User: What does the starting design look like, and how does it sit on its target?

Model: It is a helical minibinder of 76 residues, and the predictions find no reliable placement for it on the target, a bacterial four helix bundle protein. Every structure and binding outcome here is computed rather than measured.

User: These are the sequences I have.

Target: MTDAEDLRGRTKAFALRVIVMYSALSRRDPAQVLGRQVLRSATSVGANYREAQRGRSKAEFIAKIGDCLKELDETAYWLALLEEAAIVPAAKLVALRDECNQLLAIFTAISKKAKG

Starting binder: MAELIFEAINKLAKEVDDEDEVYAAIYEMEEQAIIFADEDDEAWYIAWKIAEFFKKAYKKKNGDLTEEDLEKFLKE

This is the structural model for those sequences.
Amino acid sequence: MTDAEDLRGRTKAFALRVIVMYSALSRRDPAQVLGRQVLRSATSVGANYREAQRGRSKAEFIAKIGDCLKELDETAYWLALLEEAAIVPAAKLVALRDECNQLLAIFTAISKKAKG
Amino acid sequence: MAELIFEAINKLAKEVDDEDEVYAAIYEMEEQAIIFADEDDEAWYIAWKIAEFFKKAYKKKNGDLTEEDLEKFLKE
């Protein structure tokens, strides 16, 4: 798909890829503890973005974009922990971590433009 | 196992407005499954089943599918 597709689709695809990863994780702790955290944070990014689009003011939009950034930061952290705790090999996380970082950059740019 | 996955899939299926987006999402899910399945055929099968369940949820617009449906589907 092209970059002309809206960010709604991109954040949804990212969430679905995390769901696939979660479904393949060990059902035991600590994999489940970390997996549940990344599942919640990754799926919240797109939800918050859609709320930002429905916002009725500039301030509401900026606040919800900020929520997207917080969830992306958290997602990056949980992905790093899955790798560092040796729960998921680094090679299997490269693409997800790269997309998470790209989304962080995109939402940062959106936030800066909206503020000013 | 299925509770969190169902909740996430169900929410995401409601957000899809466009069949092309559905198939693009399924493609992304299948690629992610390939990354994980190089060592584990069971993981690939589970990931493939999740992608198929997402398609079902989209077609139903979440009216008829339940967490129990996902659990049964994954056991098939």
């Amino acid at each position: 798909m092209t970059d002309a597709e809206d960010l709604r689709g991109r954040t949804k695809a990212f969430a679905l890829r995390v769901i696939v990863m979660y479904s393949a994780l060990s059902r035991r702790d600590p994999a489940q503890v970390l997996g549940r955290q990344v599942l919640r944070s990754a799926t919240s990014v797109g939800a918050n973005y859609r709320e930002a689009q429905r916002g009725r003011s500039k301030a509401e939009f900026i606040a919800k974009i900020g929520d997207c950034l917080k969830e992306l930061d958290e997602t990056a952290y949980w992905l790093a922990l899955l790798e560092e705790a040796a729960i998921v090999p680094a090679a299997k996380l490269v693409a997800l971590r790269d997309e998470c970082n790209q989304l962080l950059a995109i939402f940062t740019a959106i936030s800066k433009k909206a503020k000013g | 196992m299925a509770e969190l996955i169902f909740e996430a899939i169900n929410k995401l299926a409601k957000e899809v407005d466009d069949e092309d987006e559905v198939y693009a999402a399924i493609y992304e899910m299948e690629e992610q499954a390939i990354i994980f399945a190089d060592e584990d055929d069971e993981a690939w099968y589970i990931a493939w089943k999740i992608a198929e369940f997402f398609k079902k949820a989209y077609k139903k617009k979440n009216g008829d599918l339940t967490e129990e449906d996902l659990e049964k589907f994954l056991k098939e």

Do the binder substitutions D17E, A25L and F36M do anything to binding?

Model: Yes, they greatly strengthen predicted binding. The binder now has a defined position: Glu17 forms a salt bridge with target Arg8, Leu25 rests against target Lys12, Ala13 and Leu16, and Met36 lies against target Met21, Ala24 and Lys92. The hydrophobic side chains plausibly anchor the second helix, though their contributions cannot be separated. This variant becomes the parent sequence, the best so far and the base for further substitutions.

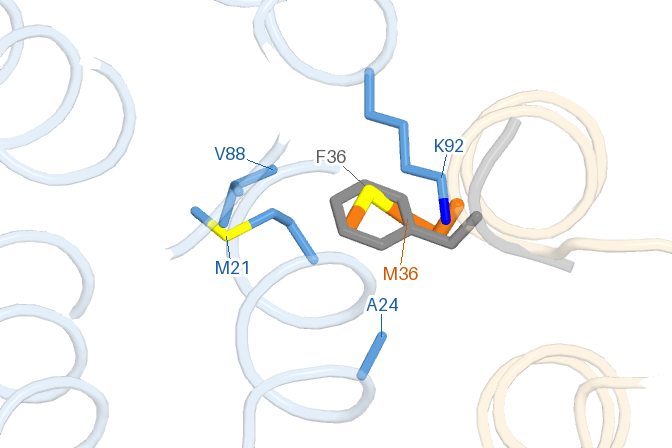
F36M near target Met21, Ala24, Val88 and Lys92, with the old side chain gray, the new one orange and target residues blue. Throughout, dashed lines are the polar contacts of just the one model drawn; a bond that most other predictions lack is treated as absent in the text.

User: What happens to affinity with E21K, L25M and F54W?

Model: Predicted affinity falls, so the parent stays. Lys21 loses the salt bridge Glu21 makes with target Lys12, Met25 trades target Ala13 for Gly9, and Trp54 keeps target Leu16 while adding Lys12. Placing a positive charge near that lysine may contribute.

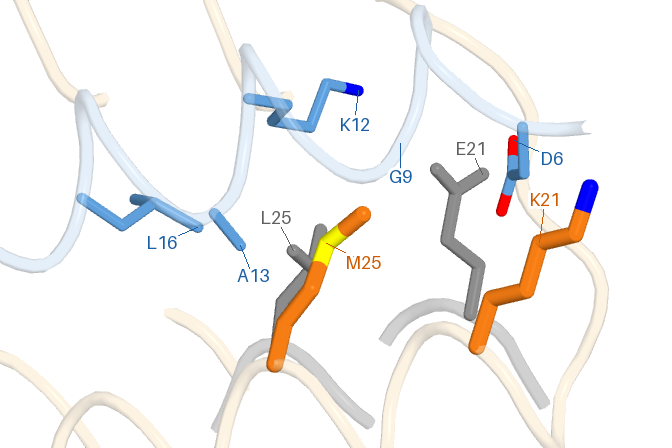
L25M and E21K near target Gly9, Lys12, Ala13 and Leu16.

User: Do E15L and V22L impair binding?

Model: No, they improve predicted binding and are carried forward. Leu15 gives up the salt bridge to target Arg50 but still leans on that residue and keeps a backbone hydrogen bond to target Lys12. Position 22 has no lasting target contact either way, so the contacts leave the gain unexplained.

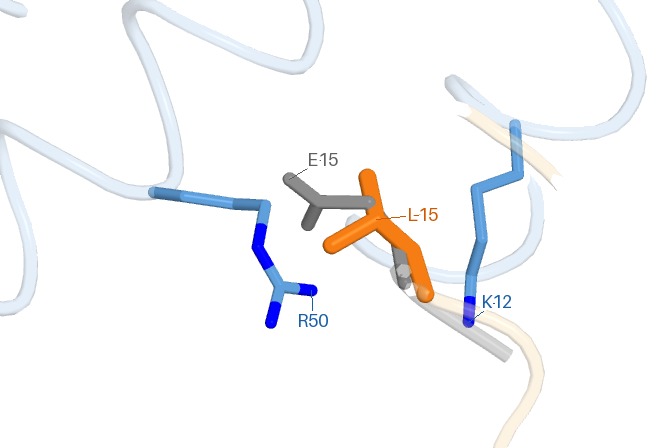
E15L near target Lys12 and Arg50.

User: Which binds more tightly, the I9L and Q32E variant or the parent?

Model: Neither; they are predicted to be about equivalent, and the parent stays. Leu9 touches target Ile19 as isoleucine does. Glu32 turns a hydrogen bond with target Arg17 into a salt bridge, while binder Asp38 loses its own with target Lys92.

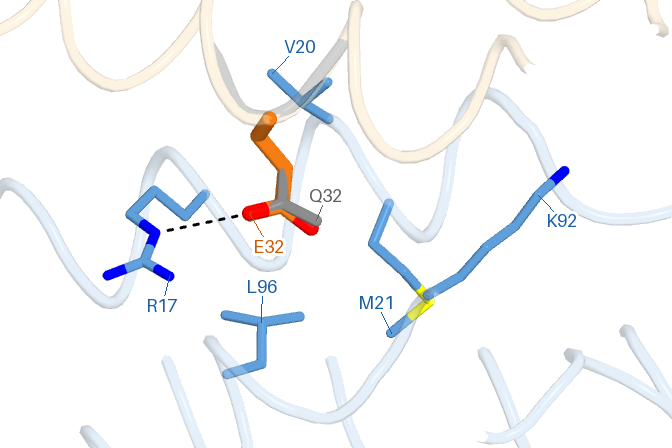
Q32E near target Arg17, Val20 and Leu96.

User: Tighter or looser after E28I and F54W?

Model: Much looser in the prediction, with no dependable placement, so both are dropped. In the parent, Glu28 lies against target Ala13 and Arg17, and Phe54 against target Leu16. Isoleucine removes a negative charge near the arginine, and tryptophan may crowd the leucine.

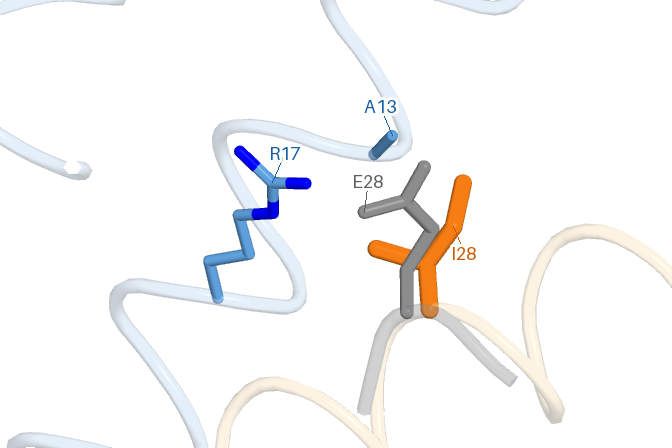
E28I near target Ala13 and Arg17.

User: Do E28Q, M36F and L65I change binding at all?

Model: Yes, they sharply weaken modelled binding and are set aside. Gln28 only grazes target Ala13 and Arg17, hinting that the glutamate's charge matters. Phe36 keeps the methionine's partners and adds target Val88, while position 65 stays off the interface.

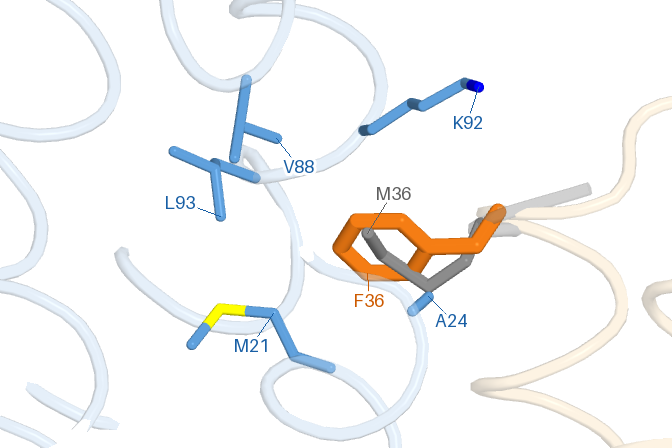
M36F near target Met21, Ala24, Val88 and Lys92.

User: How does affinity respond to L4E and I46Y?

Model: Predicted affinity holds roughly steady, leaving the parent in place. Glu4 keeps contact with target Arg36 but loses Leu39. Tyr46, like isoleucine, just brushes target Ser23, and also skims Arg27. These peripheral positions seem tolerant.

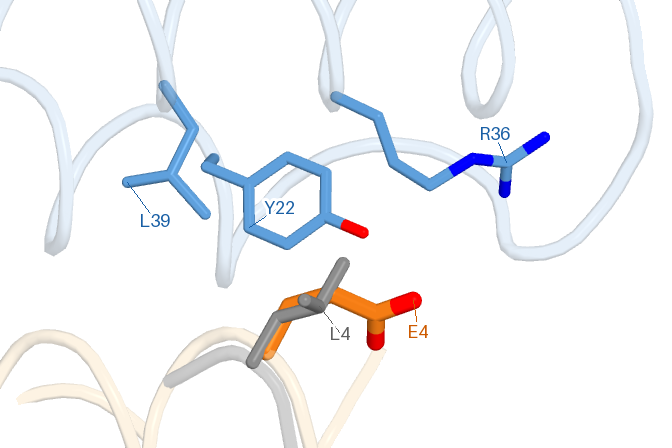
L4E near target Tyr22, Arg36 and Leu39.

User: Is binding impaired by E17D, I50V and L70F?

Model: No, predicted binding improves, and this becomes the parent sequence. Asp17 loses a faint contact with target Arg8 and still grazes Lys12. The smaller Val50 eases off target Ser23 and brushes Ile19, while position 70 makes no steady contact. None of this clearly explains the gain.

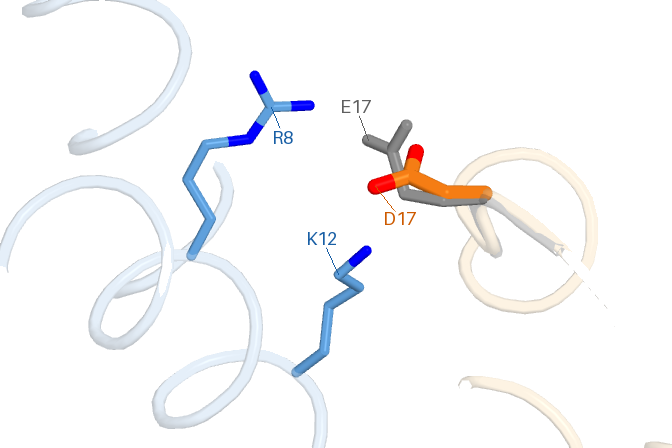
E17D near target Arg8 and Lys12.

User: Compare the I5L, I9Q and V16Q variant with the parent: which binds more tightly?

Model: The parent is predicted to, by far, and it stays. The variant has no settled position. Ile5 normally covers target Tyr22 and Ser23, Ile9 meets target Ile19, and Val16 skims target Lys12. Since leucine at position 9 appears tolerated, polar glutamine against target Ile19 is a plausible cause.

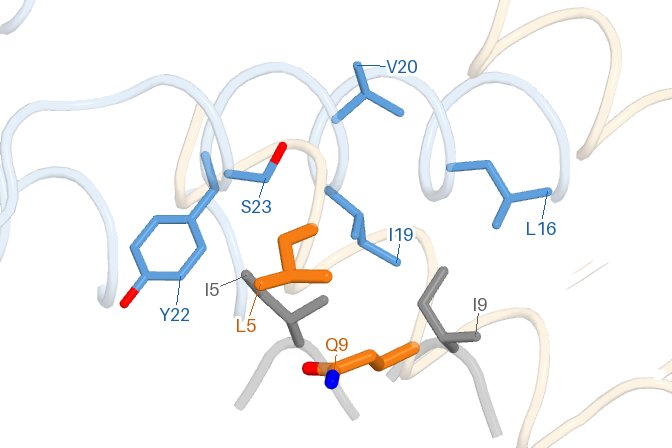
I5L and I9Q, laid onto the parent's pose, near target Ile19, Tyr22 and Ser23.

User: Is binding tighter or looser with M29I and Q32G?

Model: It is predicted to be far looser, with no reliable placement, so neither is kept. Met29 covers target Leu16 and Val20, while Gln32 hydrogen-bonds to target Arg17 and touches Val20 and Leu96. Glycine removes that side chain entirely, and both replacements may destabilize the helix.

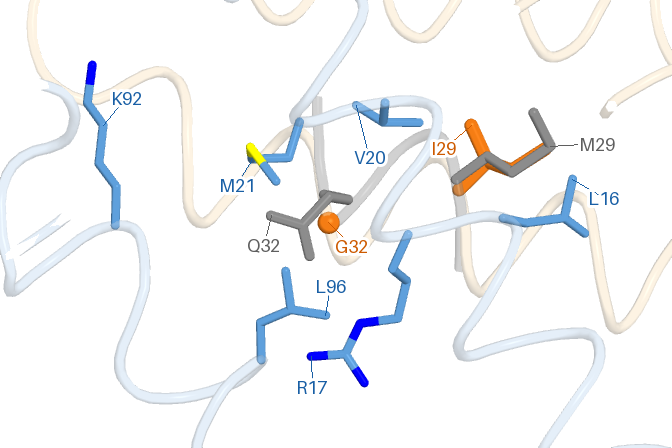
Q32G and M29I near target Leu16, Arg17, Val20 and Leu96.

User: Do L15E, L25I and M36F have any effect on binding?

Model: Yes, predicted binding is much weaker, and the parent stays. Glu15 regains the salt bridge to target Arg50, but Ile25 loses target Ala13. Phe36 adds target Val88 while losing the backbone hydrogen bond to target Lys92. Phe36 again accompanies a large drop, suggesting that flexible methionine fits better.

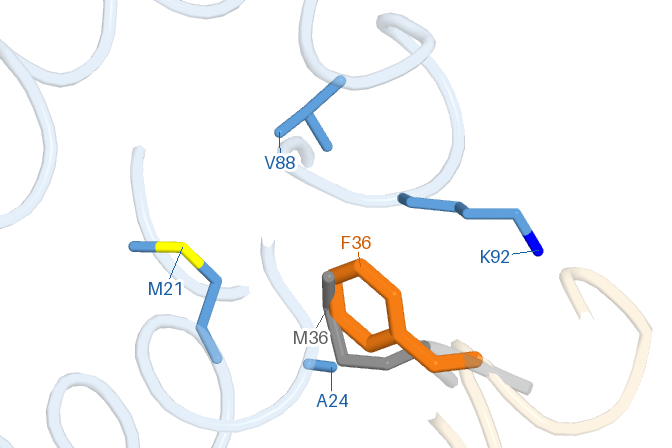
M36F near target Met21, Ala24, Val88 and Lys92.

User: What becomes of affinity with L12F, E28A and F54I?

Model: Computed affinity falls steeply and the placement becomes uncertain, so all are discarded. Leu12 and Phe54 both touch target Leu16, and changing their shapes may spoil that fit. Alanine also removes the charge of Glu28 beside target Arg17.

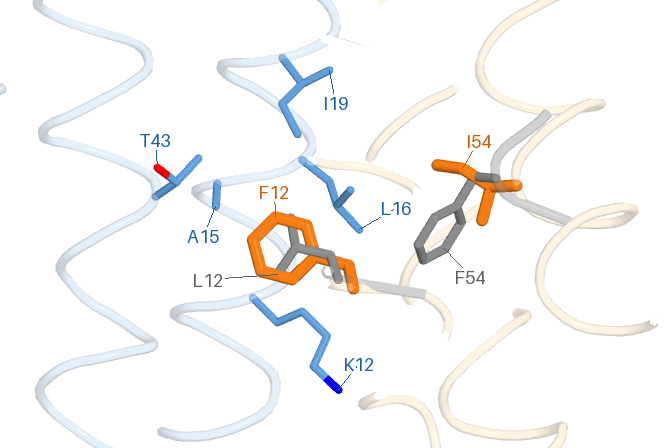
L12F and F54I near target Lys12, Leu16 and Ile19.

User: Do D17E and Q32E harm binding?

Model: No; predicted binding is about the same, and the parent is retained. Either acid at position 17 just grazes target Lys12. Glu32 again pairs with target Arg17, to no evident advantage over glutamine's hydrogen bond.

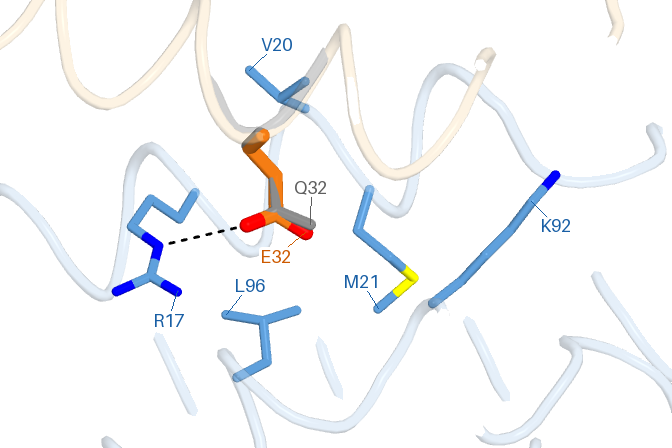
Q32E near target Arg17, Val20 and Leu96.

User: Which holds the target more tightly, the parent or the L15F and A47L variant?

Model: They look about equivalent in the predictions, so the parent stays. Phe15 keeps the leucine's contacts with target Lys12 and Arg50. Leu47 presses against target Val20, Ser23 and Ala24, where alanine makes only glancing contact. There seems to be room for bulk, but little reward.

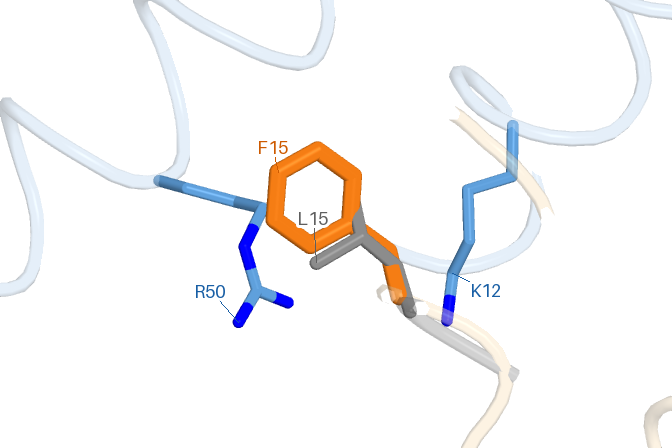
L15F near target Lys12 and Arg50.

User: Tighter or looser after E21L, E28D and V50I?

Model: Far looser as modelled, without a stable placement, and none is adopted. Leu21 cannot form a salt bridge with target Lys12, and Asp28 keeps its charge but has less reach toward target Ala13 and Arg17. Ile50, which replaces a valine skimming target Ile19 and Ser23, occurs in earlier parents and is a less likely cause.

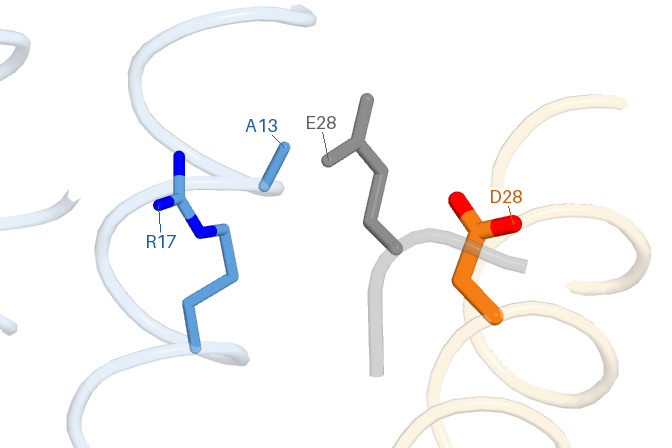
E28D, laid onto the parent's pose, near target Ala13 and Arg17.

User: Do D17E and E21K do anything to binding?

Model: Yes, they greatly weaken predicted binding and leave the position unresolved, so the parent stays. Glu17 is tolerated in other variants, which points to Lys21. It replaces the salt bridge to target Lys12 with a like charge that probably repels.

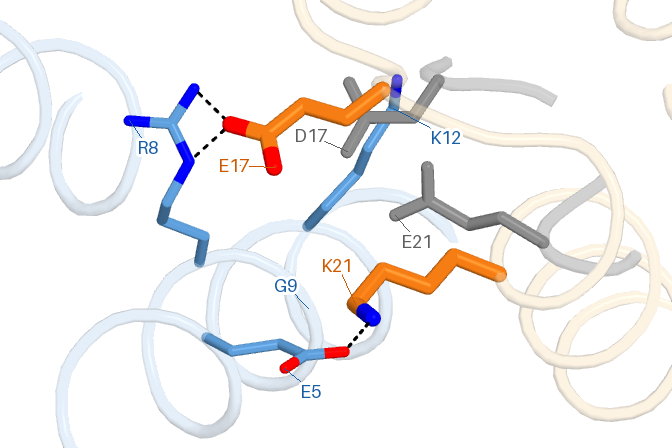
E21K and D17E near target Arg8 and Lys12.

User: What happens to affinity with L15A, E28D and F54H?

Model: Predicted affinity drops sharply, with no trustworthy placement, and these are not kept. Ala15 offers less surface to target Arg50, Asp28 shortens the acid beside target Arg17, and His54 puts a polar ring by target Leu16. Any of them could contribute.

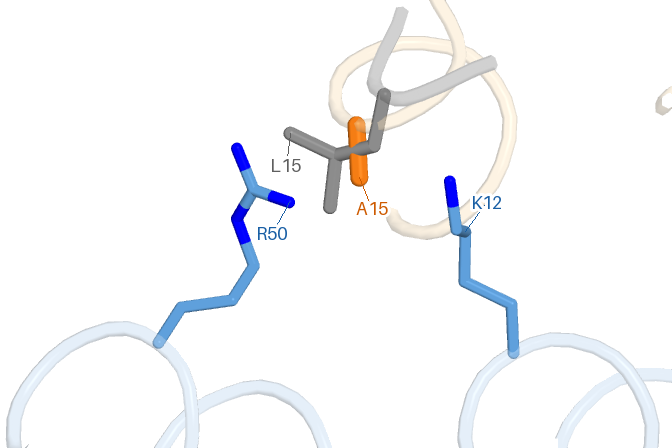
L15A, laid onto the parent's pose, near target Lys12 and Arg50.

User: Which design is best overall, and what does this target want from a binder?

Model: The best is the parent sequence carrying E15L, V22L, A25L, F36M, I50V and L70F, with position 17 back at aspartate. It has a confidently modelled interface and is predicted to bind far better than the start.

Final binder: MAELIFEAINKLAKLVDDEDELYALIYEMEEQAIIMADEDDEAWYIAWKVAEFFKKAYKKKNGDLTEEDFEKFLKE

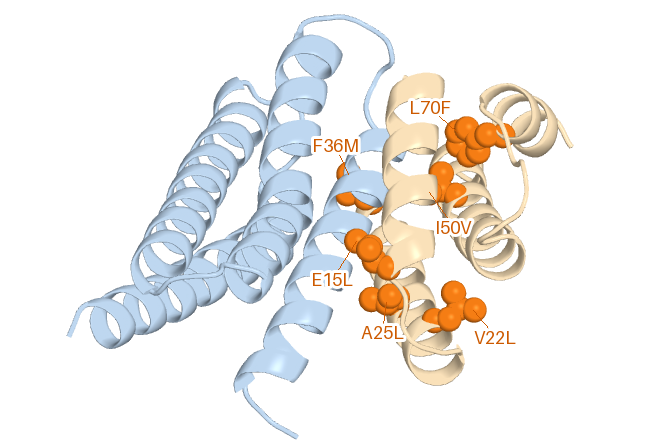
The final complex, with the target pale blue, the binder pale orange and side chains that differ from the start as orange spheres.

The predictions favor hydrophobic cover for the target's helical face: binder Leu12, Leu25, Met29 and Phe54 around target Leu16, Ile5 by target Tyr22, isoleucine or leucine at position 9 by target Ile19, and Met36 by target Met21 and Ala24. Leucine or phenylalanine suits position 15, beside target Arg50.

They also favor partners for the target's basic residues: binder Glu21 for Lys12, Glu28 and either Gln32 or Glu32 for Arg17, and Asp38 for Lys92. Binder positions 4, 17, 46 and 47 seem more forgiving.

The predictions argue against replacing Glu21, Glu28 or Phe54, and against glutamine at 9, glycine at 32 or phenylalanine at 36, though each is seen only alongside other substitutions. An extra salt bridge or contact does not by itself mean tighter predicted binding.